# Mutational analysis of a nanobody against a Shigella leucine-rich repeat protein

The target was a leucine-rich repeat domain-containing protein from Shigella, possibly a single domain of it: MLPINNNFSLSQNSFYNTISGTYADYFSAWDKWEKQALPGEERDEAVSRLKECLINNSDELRLDRLNLSSLPDNLPAQITLLNVSYNQLTNLP

The starting binder was a nanobody, numbered sequentially like the target: QVQLQESGGGLVQSGGSLRLSCAASRNISDFYAMGWYRQAPGNQRELVASIAKSGRISYVDSVKGRFTISRDIAENTVYLQMNSLNPEDTAVYYCKGHSREDGYSVEYWGKGTQVTVSS

Backbone model:
Amino acid sequence: MLPINNNFSLSQNSFYNTISGTYADYFSAWDKWEKQALPGEERDEAVSRLKECLINNSDELRLDRLNLSSLPDNLPAQITLLNVSYNQLTNLP
Amino acid sequence: QVQLQESGGGLVQSGGSLRLSCAASRNISDFYAMGWYRQAPGNQRELVASIAKSGRISYVDSVKGRFTISRDIAENTVYLQMNSLNPEDTAVYYCKGHSREDGYSVEYWGKGTQVTVSS
Repeated sequence: MLPINNNFSLSQNSFYNTISGTYADYFSAWDKWEKQALPGEERDEAVSRLKECLINNSDELRLDRLNLSSLPDNLPAQITLLNVSYNQLTNLP
Repeated sequence: QVQLQESGGGLVQSGGSLRLSCAASRNISDFYAMGWYRQAPGNQRELVASIAKSGRISYVDSVKGRFTISRDIAENTVYLQMNSLNPEDTAVYYCKGHSREDGYSVEYWGKGTQVTVSS
């Protein structure tokens, strides 16, 4: 695997630390996932709810009825209840 | 209670144009997404176009370049301009509104307007 920019290095870790790393990492991943939305997917609303959940330290995340084909890899770690009902998810076990 | 009312359907010759309107009974800026769907007899209802609260627009490939979704927040109305119509566009067209109500996603649907494209 080759890095996209310069080779992977400690400077990438310093960059995340400068930006308040935990939230920046989540927001960056979610924004990338949002840009890959298929027609009719409401990933912009999903990302809004994800950010709200993380900032408010919520224990519940509701992503129901957003026509989602996938979930982002990084969900807020503190949630204990996830509602993804009425979506088009194909890769959940 | 939210009401969505479609209008502007009708019969048009192939190559023609129609403009659909969807009037909402409440402020459409409260929806996080609005869109147009269509259903031909014997088929599943399918997406045509959507517009997010942010202004992000998406189209199904079969209508790109021919259809344009837009909204007028002051008139509480969403539009679908349909150009270069062909018989495969014949369907009932439905307006959909999506809102967040007490943390839940709620879908609202209009009653539909018939579009018929003759060859």

All structures and effects on binding were computed, and none was measured experimentally.

1. The binder received p.Tyr32Asn in CDR1 and p.Ser105Asn in CDR3. Tyr32 had rested against target Glu42, Glu45 and Leu66, while Ser105 had hydrogen-bonded to target Arg49 and Asp64. With both mutations in place, predicted binding was weaker than for the starting design, which remained the baseline. No reliable complex emerged; losing the ring or crowding position 105 may have been responsible.

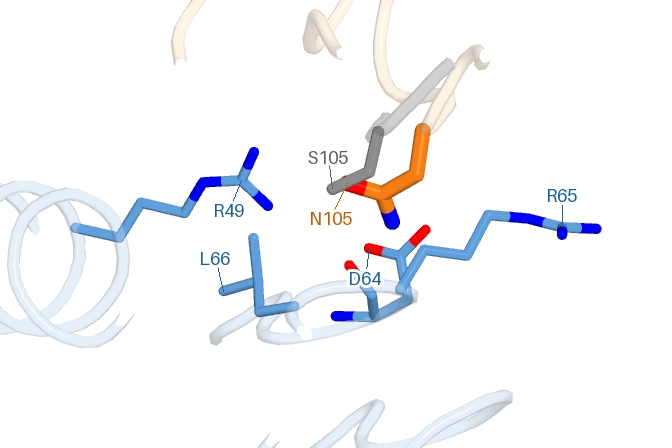
Binder p.Ser105Asn overlaid on the earlier pose near Arg49, Asp64 and Arg65, with the old side chain gray, the new one orange and target residues blue. Only one of the repeated predictions is pictured each time, with dashes for its possible hydrogen bonds; the text goes by what most predictions agree on, which may be fewer bonds.

2. The mutations p.Tyr59Arg in CDR2 and p.Tyr104Lys in CDR3 replaced a tyrosine that grazed target Pro39 and another that hydrogen-bonded to target Arg62. Relative to the baseline, the pair was predicted to disfavor complex formation and was dropped. The binding geometry was unresolved, but lysine may have been repelled by Arg62.

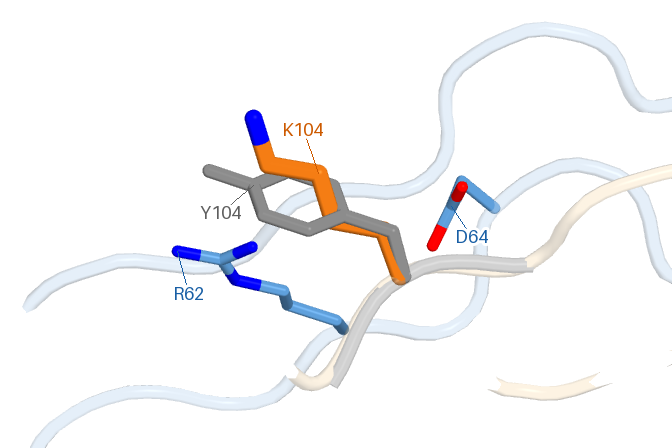
Binder p.Tyr104Lys overlaid on the earlier pose near target Arg62 and Asp64.

3. This round combined p.Ala33Leu, p.Ser54Gly, p.Arg56Gln and p.Tyr59Arg. Binder Ala33 had lain against target Glu42, and Arg56 had formed a salt bridge with target Glu34; Ser54 and Tyr59 were peripheral. Given these mutations, the binder was expected to bind worse, and the baseline stood. Its placement was uncertain, though leucine may have been too bulky beside Glu42.

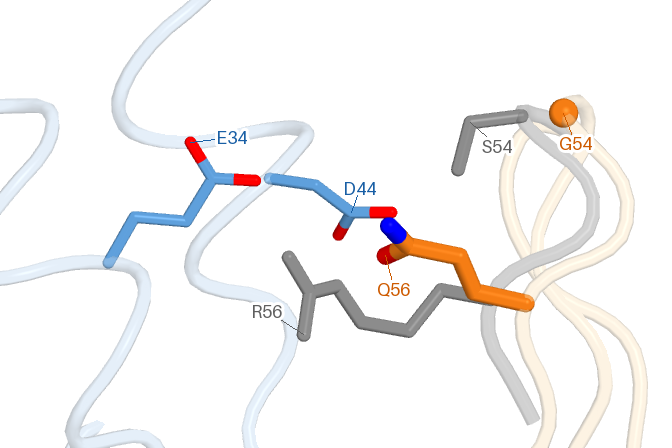
Binder p.Arg56Gln and p.Ser54Gly overlaid on the earlier pose near target Glu34 and Asp44.

4. The single mutation p.Tyr32Phe removed the hydroxyl from the binder ring lying against target Glu42, Glu45 and Leu66. It appeared to leave predicted affinity far higher, and the variant became the baseline. Phenylalanine kept the same neighbors, and binder Glu107 gained contact with target Arg65. The ring plausibly suited the leucine and the glutamates' aliphatic stems, without the cost of burying a hydroxyl that lacked a partner.

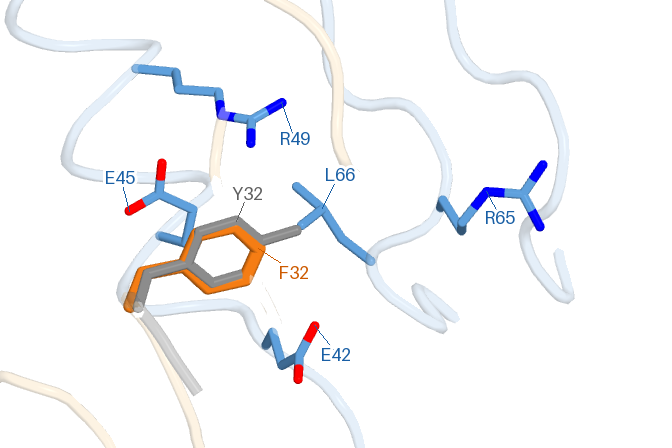
Binder p.Tyr32Phe among target Glu42, Glu45 and Leu66.

5. The binder next received p.Ser54His, p.His98Tyr, p.Arg100Lys and p.Tyr104Ala. In CDR3, His98 had hydrogen-bonded to target Glu42 and the Arg65 backbone, and Arg100 had paired with target Glu52; Ser54 and, by now, Tyr104 made only marginal contact. Modelled binding was much weaker than for the baseline, which was retained. No dependable structure resulted. Tyrosine may have overfilled position 98, or lysine lacked arginine's reach.

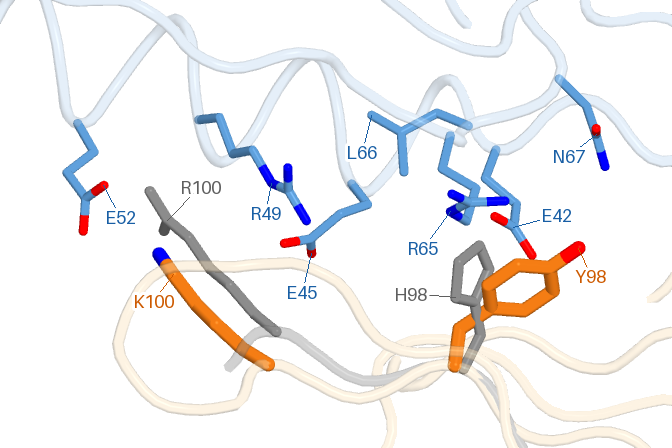
Binder p.His98Tyr and p.Arg100Lys overlaid on the earlier pose near target Glu42, Glu52 and Arg65.

6. The mutations were p.Phe32Leu, p.Arg56Ile, p.Gly103Ala and p.Tyr104Asp. Binder Phe32 had covered target Leu66, Arg56 had shifted to target Asp44 and the Glu41 backbone, and Gly103 and Tyr104 had skirted target Arg49, Arg62 and Asp64. The set was predicted to disfavor complex formation strongly and was discarded. Without a trustworthy model the cause remained open, although leucine may have substituted poorly for a flat ring.

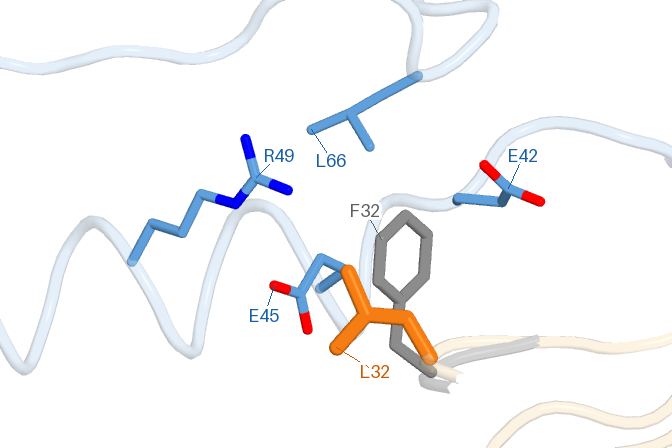
Binder p.Phe32Leu overlaid on the earlier pose near target Glu42, Glu45 and Leu66.

7. This round joined p.Phe32Trp, p.Arg100His, p.Tyr104Ser and p.Ser105His. These altered the binder's ring on target Leu66, its salt bridge to Glu52, a marginal contact with Arg62 and its hydrogen bonds to Arg49 and Asp64, respectively. The variant was expected to bind far worse and was set aside. It could not be positioned reliably; larger side chains at 32 and 105 may not have fitted.

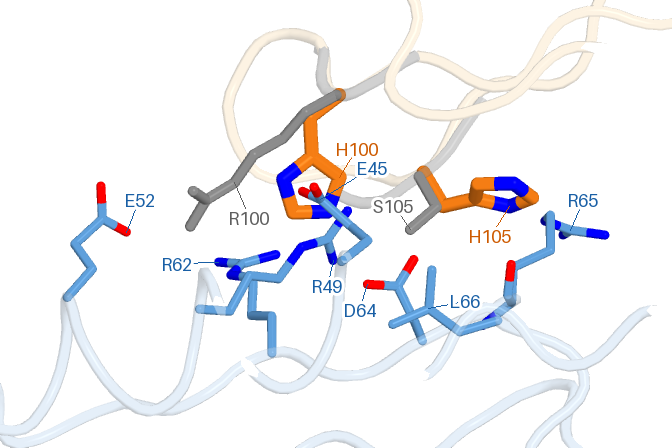
Binder p.Ser105His and p.Arg100His overlaid on the earlier pose near target Arg49, Glu52 and Asp64.

8. The binder was given p.Phe32Ser, p.Arg56Asp, p.Arg100Ala and p.Ser105Gly. Its Phe32 had contacted target Leu66, its arginines had paired with target Asp44 and Glu52, and its Ser105 had bonded to target Arg49. Computed affinity fell far below the baseline, which stood. No clear binding mode remained, perhaps because so much contact was removed while an aspartate was placed near an acidic surface.

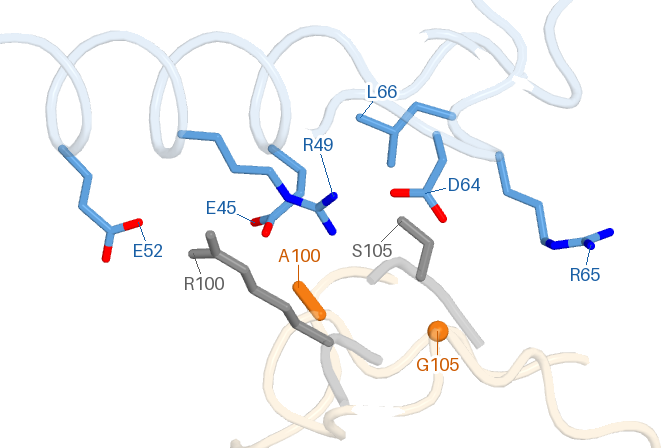
Binder p.Ser105Gly and p.Arg100Ala overlaid on the earlier pose near target Arg49, Glu52 and Asp64.

9. The CDR3 mutations p.Asp102Arg and p.Tyr104Ser replaced an aspartate with no stable target contact and a tyrosine that only brushed target Arg49, Arg62 and Asp64. With these in place, predicted binding was much weaker, so the baseline was kept. The complex was poorly defined, and such slight original contacts did not explain the loss.

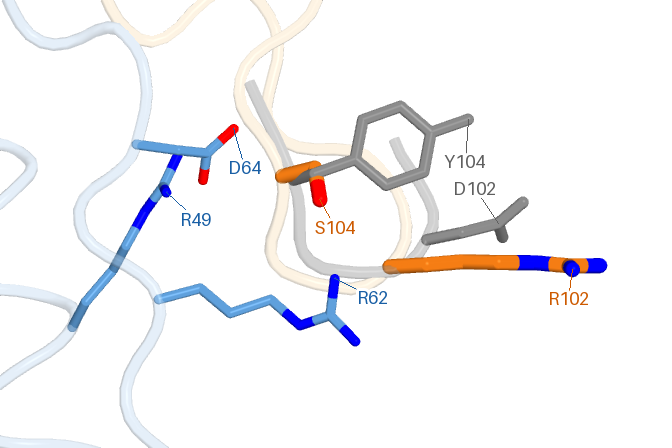
Binder p.Tyr104Ser and p.Asp102Arg overlaid on the earlier pose near target Arg49, Arg62 and Asp64.

10. Here p.Ser58Asn in CDR2 accompanied p.Tyr104Ser. Binder Ser58 had lightly touched target Pro39 and Gly40, and Tyr104 had lain at the edge of the site near target Arg62. The pair was computed to disfavor complex formation strongly and was not retained. No credible structure was obtained. The mutation shared with round 9 suggested that this baseline needed Tyr104, perhaps to shape its loop.

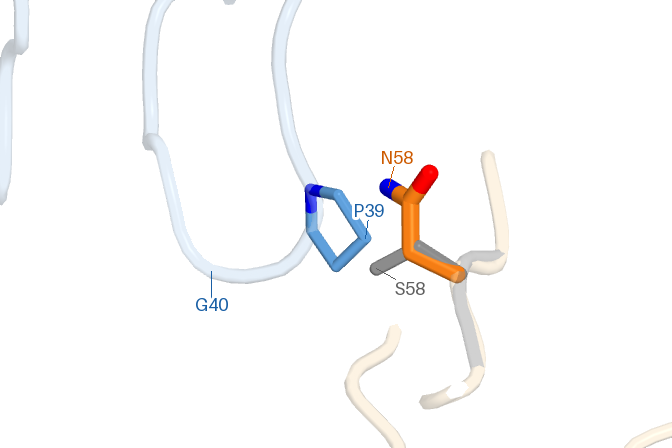
Binder p.Ser58Asn overlaid on the earlier pose near target Pro39 and Gly40.

11. The mutations were p.Phe32Lys, p.Ala52Thr, p.Lys96Gln and p.Arg100Glu. Binder Phe32 had lain on target Leu66 and Ala52 had grazed target Asp44, while Lys96 and Arg100 had formed salt bridges with target Glu42 and Glu52. The variant was expected to bind far worse, leaving the baseline unchanged. Its orientation was undetermined, but losing these bridges and presenting glutamate to Glu52 were plausible penalties.

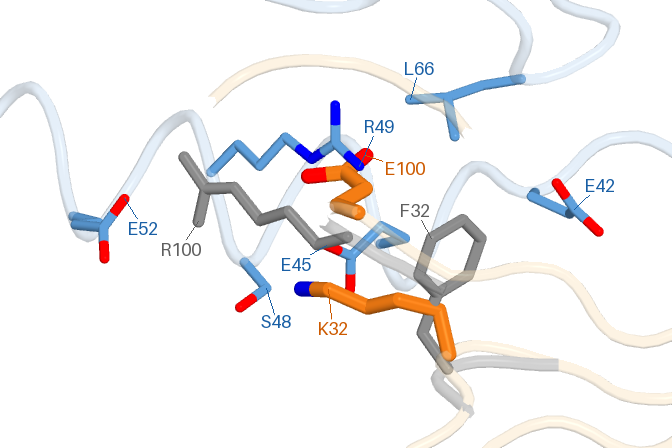
Binder p.Arg100Glu and p.Phe32Lys overlaid on the earlier pose near target Glu45, Glu52 and Leu66.

12. This round combined p.Ala52Arg, p.His98Lys, p.Asp102Arg and p.Tyr104Ser. Binder His98 had hydrogen-bonded to target Glu42 and the Arg65 backbone; the other residues had contributed little direct contact. The set seemed to leave predicted affinity higher, and all four mutations entered the baseline. Binder Lys98 formed a salt bridge with Glu42 and kept the backbone bond, while Arg52 reached target Asp44 and the Glu41 backbone. Binder Ser54 also bonded to Asp44, Arg56 returned to target Glu34, and Arg102 and Ser104 stayed peripheral. Comparison with round 9 credited Arg52 and Lys98 jointly, probably because their positive charges complemented this acidic stretch.

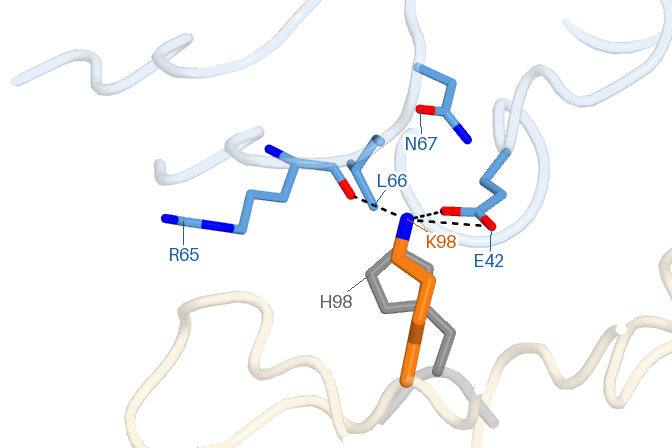
Binder p.His98Lys beside target Glu42 and Arg65.

13. The binder received p.Arg52Glu, p.Ser54Asp, p.Arg56Trp and p.Ser105Tyr. The first three CDR2 residues had engaged target Glu41, Asp44 and Glu34, respectively, and Ser105 had bonded to target Arg49 and Asp64. Modelled binding was far weaker than for the baseline, which was retained. No convincing complex formed. The new carboxylates were probably repelled by Asp44, and tyrosine may have crowded position 105.

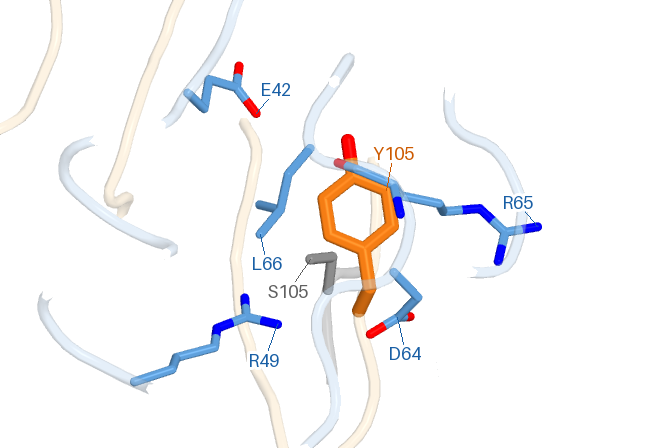
Binder p.Ser105Tyr overlaid on the earlier pose near target Arg49, Asp64 and Arg65.

14. The lone mutation p.Ser104Val replaced a binder serine in glancing contact with target Arg49, Arg62 and Asp64. It was predicted to disfavor complex formation strongly and was dropped. Valine settled against Arg62, but hydrogen bonds were lost between the binder's Gly103 backbone and target Arg49, and between binder Arg56 and the target's Glu34 backbone. Branching close to the main chain may have distorted CDR3.

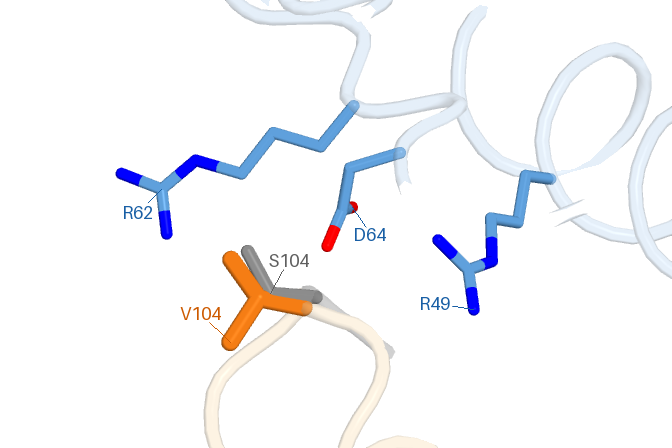
Binder p.Ser104Val beside target Arg49, Arg62 and Asp64.

15. The mutations were p.Phe32Lys, p.Tyr59Arg, p.Arg100Trp and p.Ser104His. Binder Phe32 had rested on target Leu66, and Arg100 now bridged target Glu45 and Glu52 and bonded to Ser48; Tyr59 and Ser104 were marginal. The variant was expected to bind far worse, and the baseline stood. Its docking was uncertain, but tryptophan could not reproduce the salt bridges, and lysine probably suited Leu66 poorly.

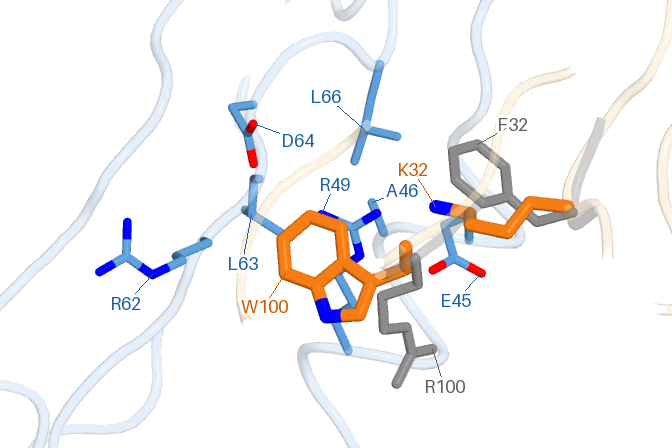
Binder p.Arg100Trp and p.Phe32Lys overlaid on the earlier pose near target Glu45, Arg49 and Leu66.

16. The single mutation p.Arg56Leu removed the binder's salt bridge and backbone hydrogen bond to target Glu34. It appeared to leave computed affinity about where it was and was not carried forward. Leucine found no lasting partner, while binder Arg52 gained a salt bridge with target Asp44. That may have compensated, or the Glu34 pairing may have contributed little to this baseline.

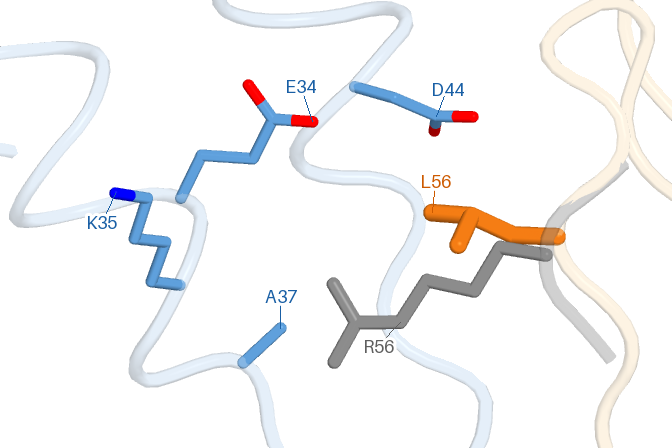
Binder p.Arg56Leu near target Glu34 and Asp44.

17. This round paired p.Ser58Asn with p.Ser105Thr. Binder Ser58 had lain against target Pro39, and Ser105 had hydrogen-bonded to target Arg49 and Asp64 while contacting Arg65. With both in place, predicted binding was stronger, and the variant became the baseline. The new residues preserved those contacts, and binder Arg52 gained a salt bridge with target Asp44, although Ala33 lost contact with target Glu42. Threonine may have steadied the loop while retaining a hydroxyl, but its effect was not separated from that of Asn58.

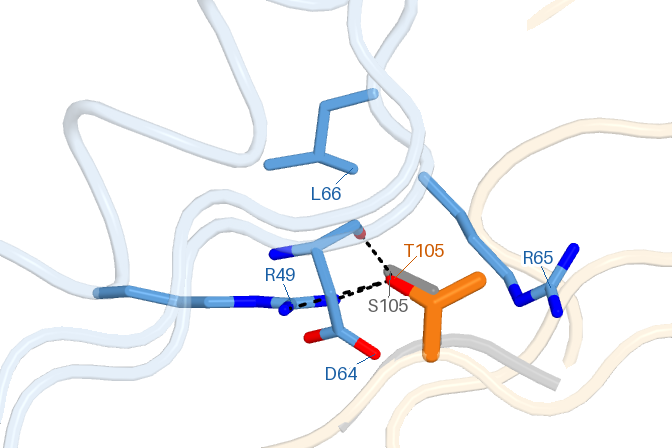
Binder p.Ser105Thr beside target Arg49, Asp64 and Arg65.

The best design came from round 17. It carried p.Tyr32Phe, p.Ala52Arg, p.Ser58Asn, p.His98Lys, p.Asp102Arg, p.Tyr104Ser and p.Ser105Thr, had a confidently modelled interface, and was predicted to bind far better than the starting nanobody.

Its sequence was: QVQLQESGGGLVQSGGSLRLSCAASRNISDFFAMGWYRQAPGNQRELVASIRKSGRINYVDSVKGRFTISRDIAENTVYLQMNSLNPEDTAVYYCKGKSRERGSTVEYWGKGTQVTVSS

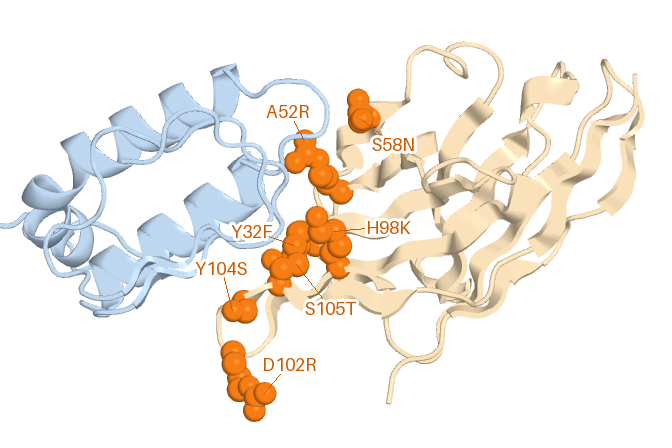
The whole final complex, with the target pale blue, the binder pale orange and side chains differing from the start as orange spheres.

The predictions favored phenylalanine at binder position 32, against target Glu45 and Leu66, the only gain isolated to one mutation. Around it they favored long, positively charged side chains facing the target's acidic residues: Arg52 toward Asp44, Lys98 toward Glu42, and Arg100 toward Glu45 and Glu52, despite nearby target Arg49. The target's basic residues were met by a small hydroxyl-bearing side chain at binder position 105, which bonded to Arg49 as well as Asp64, by the Gly103 backbone, and by binder Glu107 paired with Arg65. Binder Asn58 lay against target Pro39, whereas Arg56 seemed dispensable with Arg52 present.

The predictions argued against valine at binder position 104, where serine was tolerated only alongside Arg52 and Lys98. On the weaker evidence of combined mutations, they also discouraged replacing Phe32 or Arg100, placing bulky residues at 105, and presenting acidic side chains to the target's acidic surface.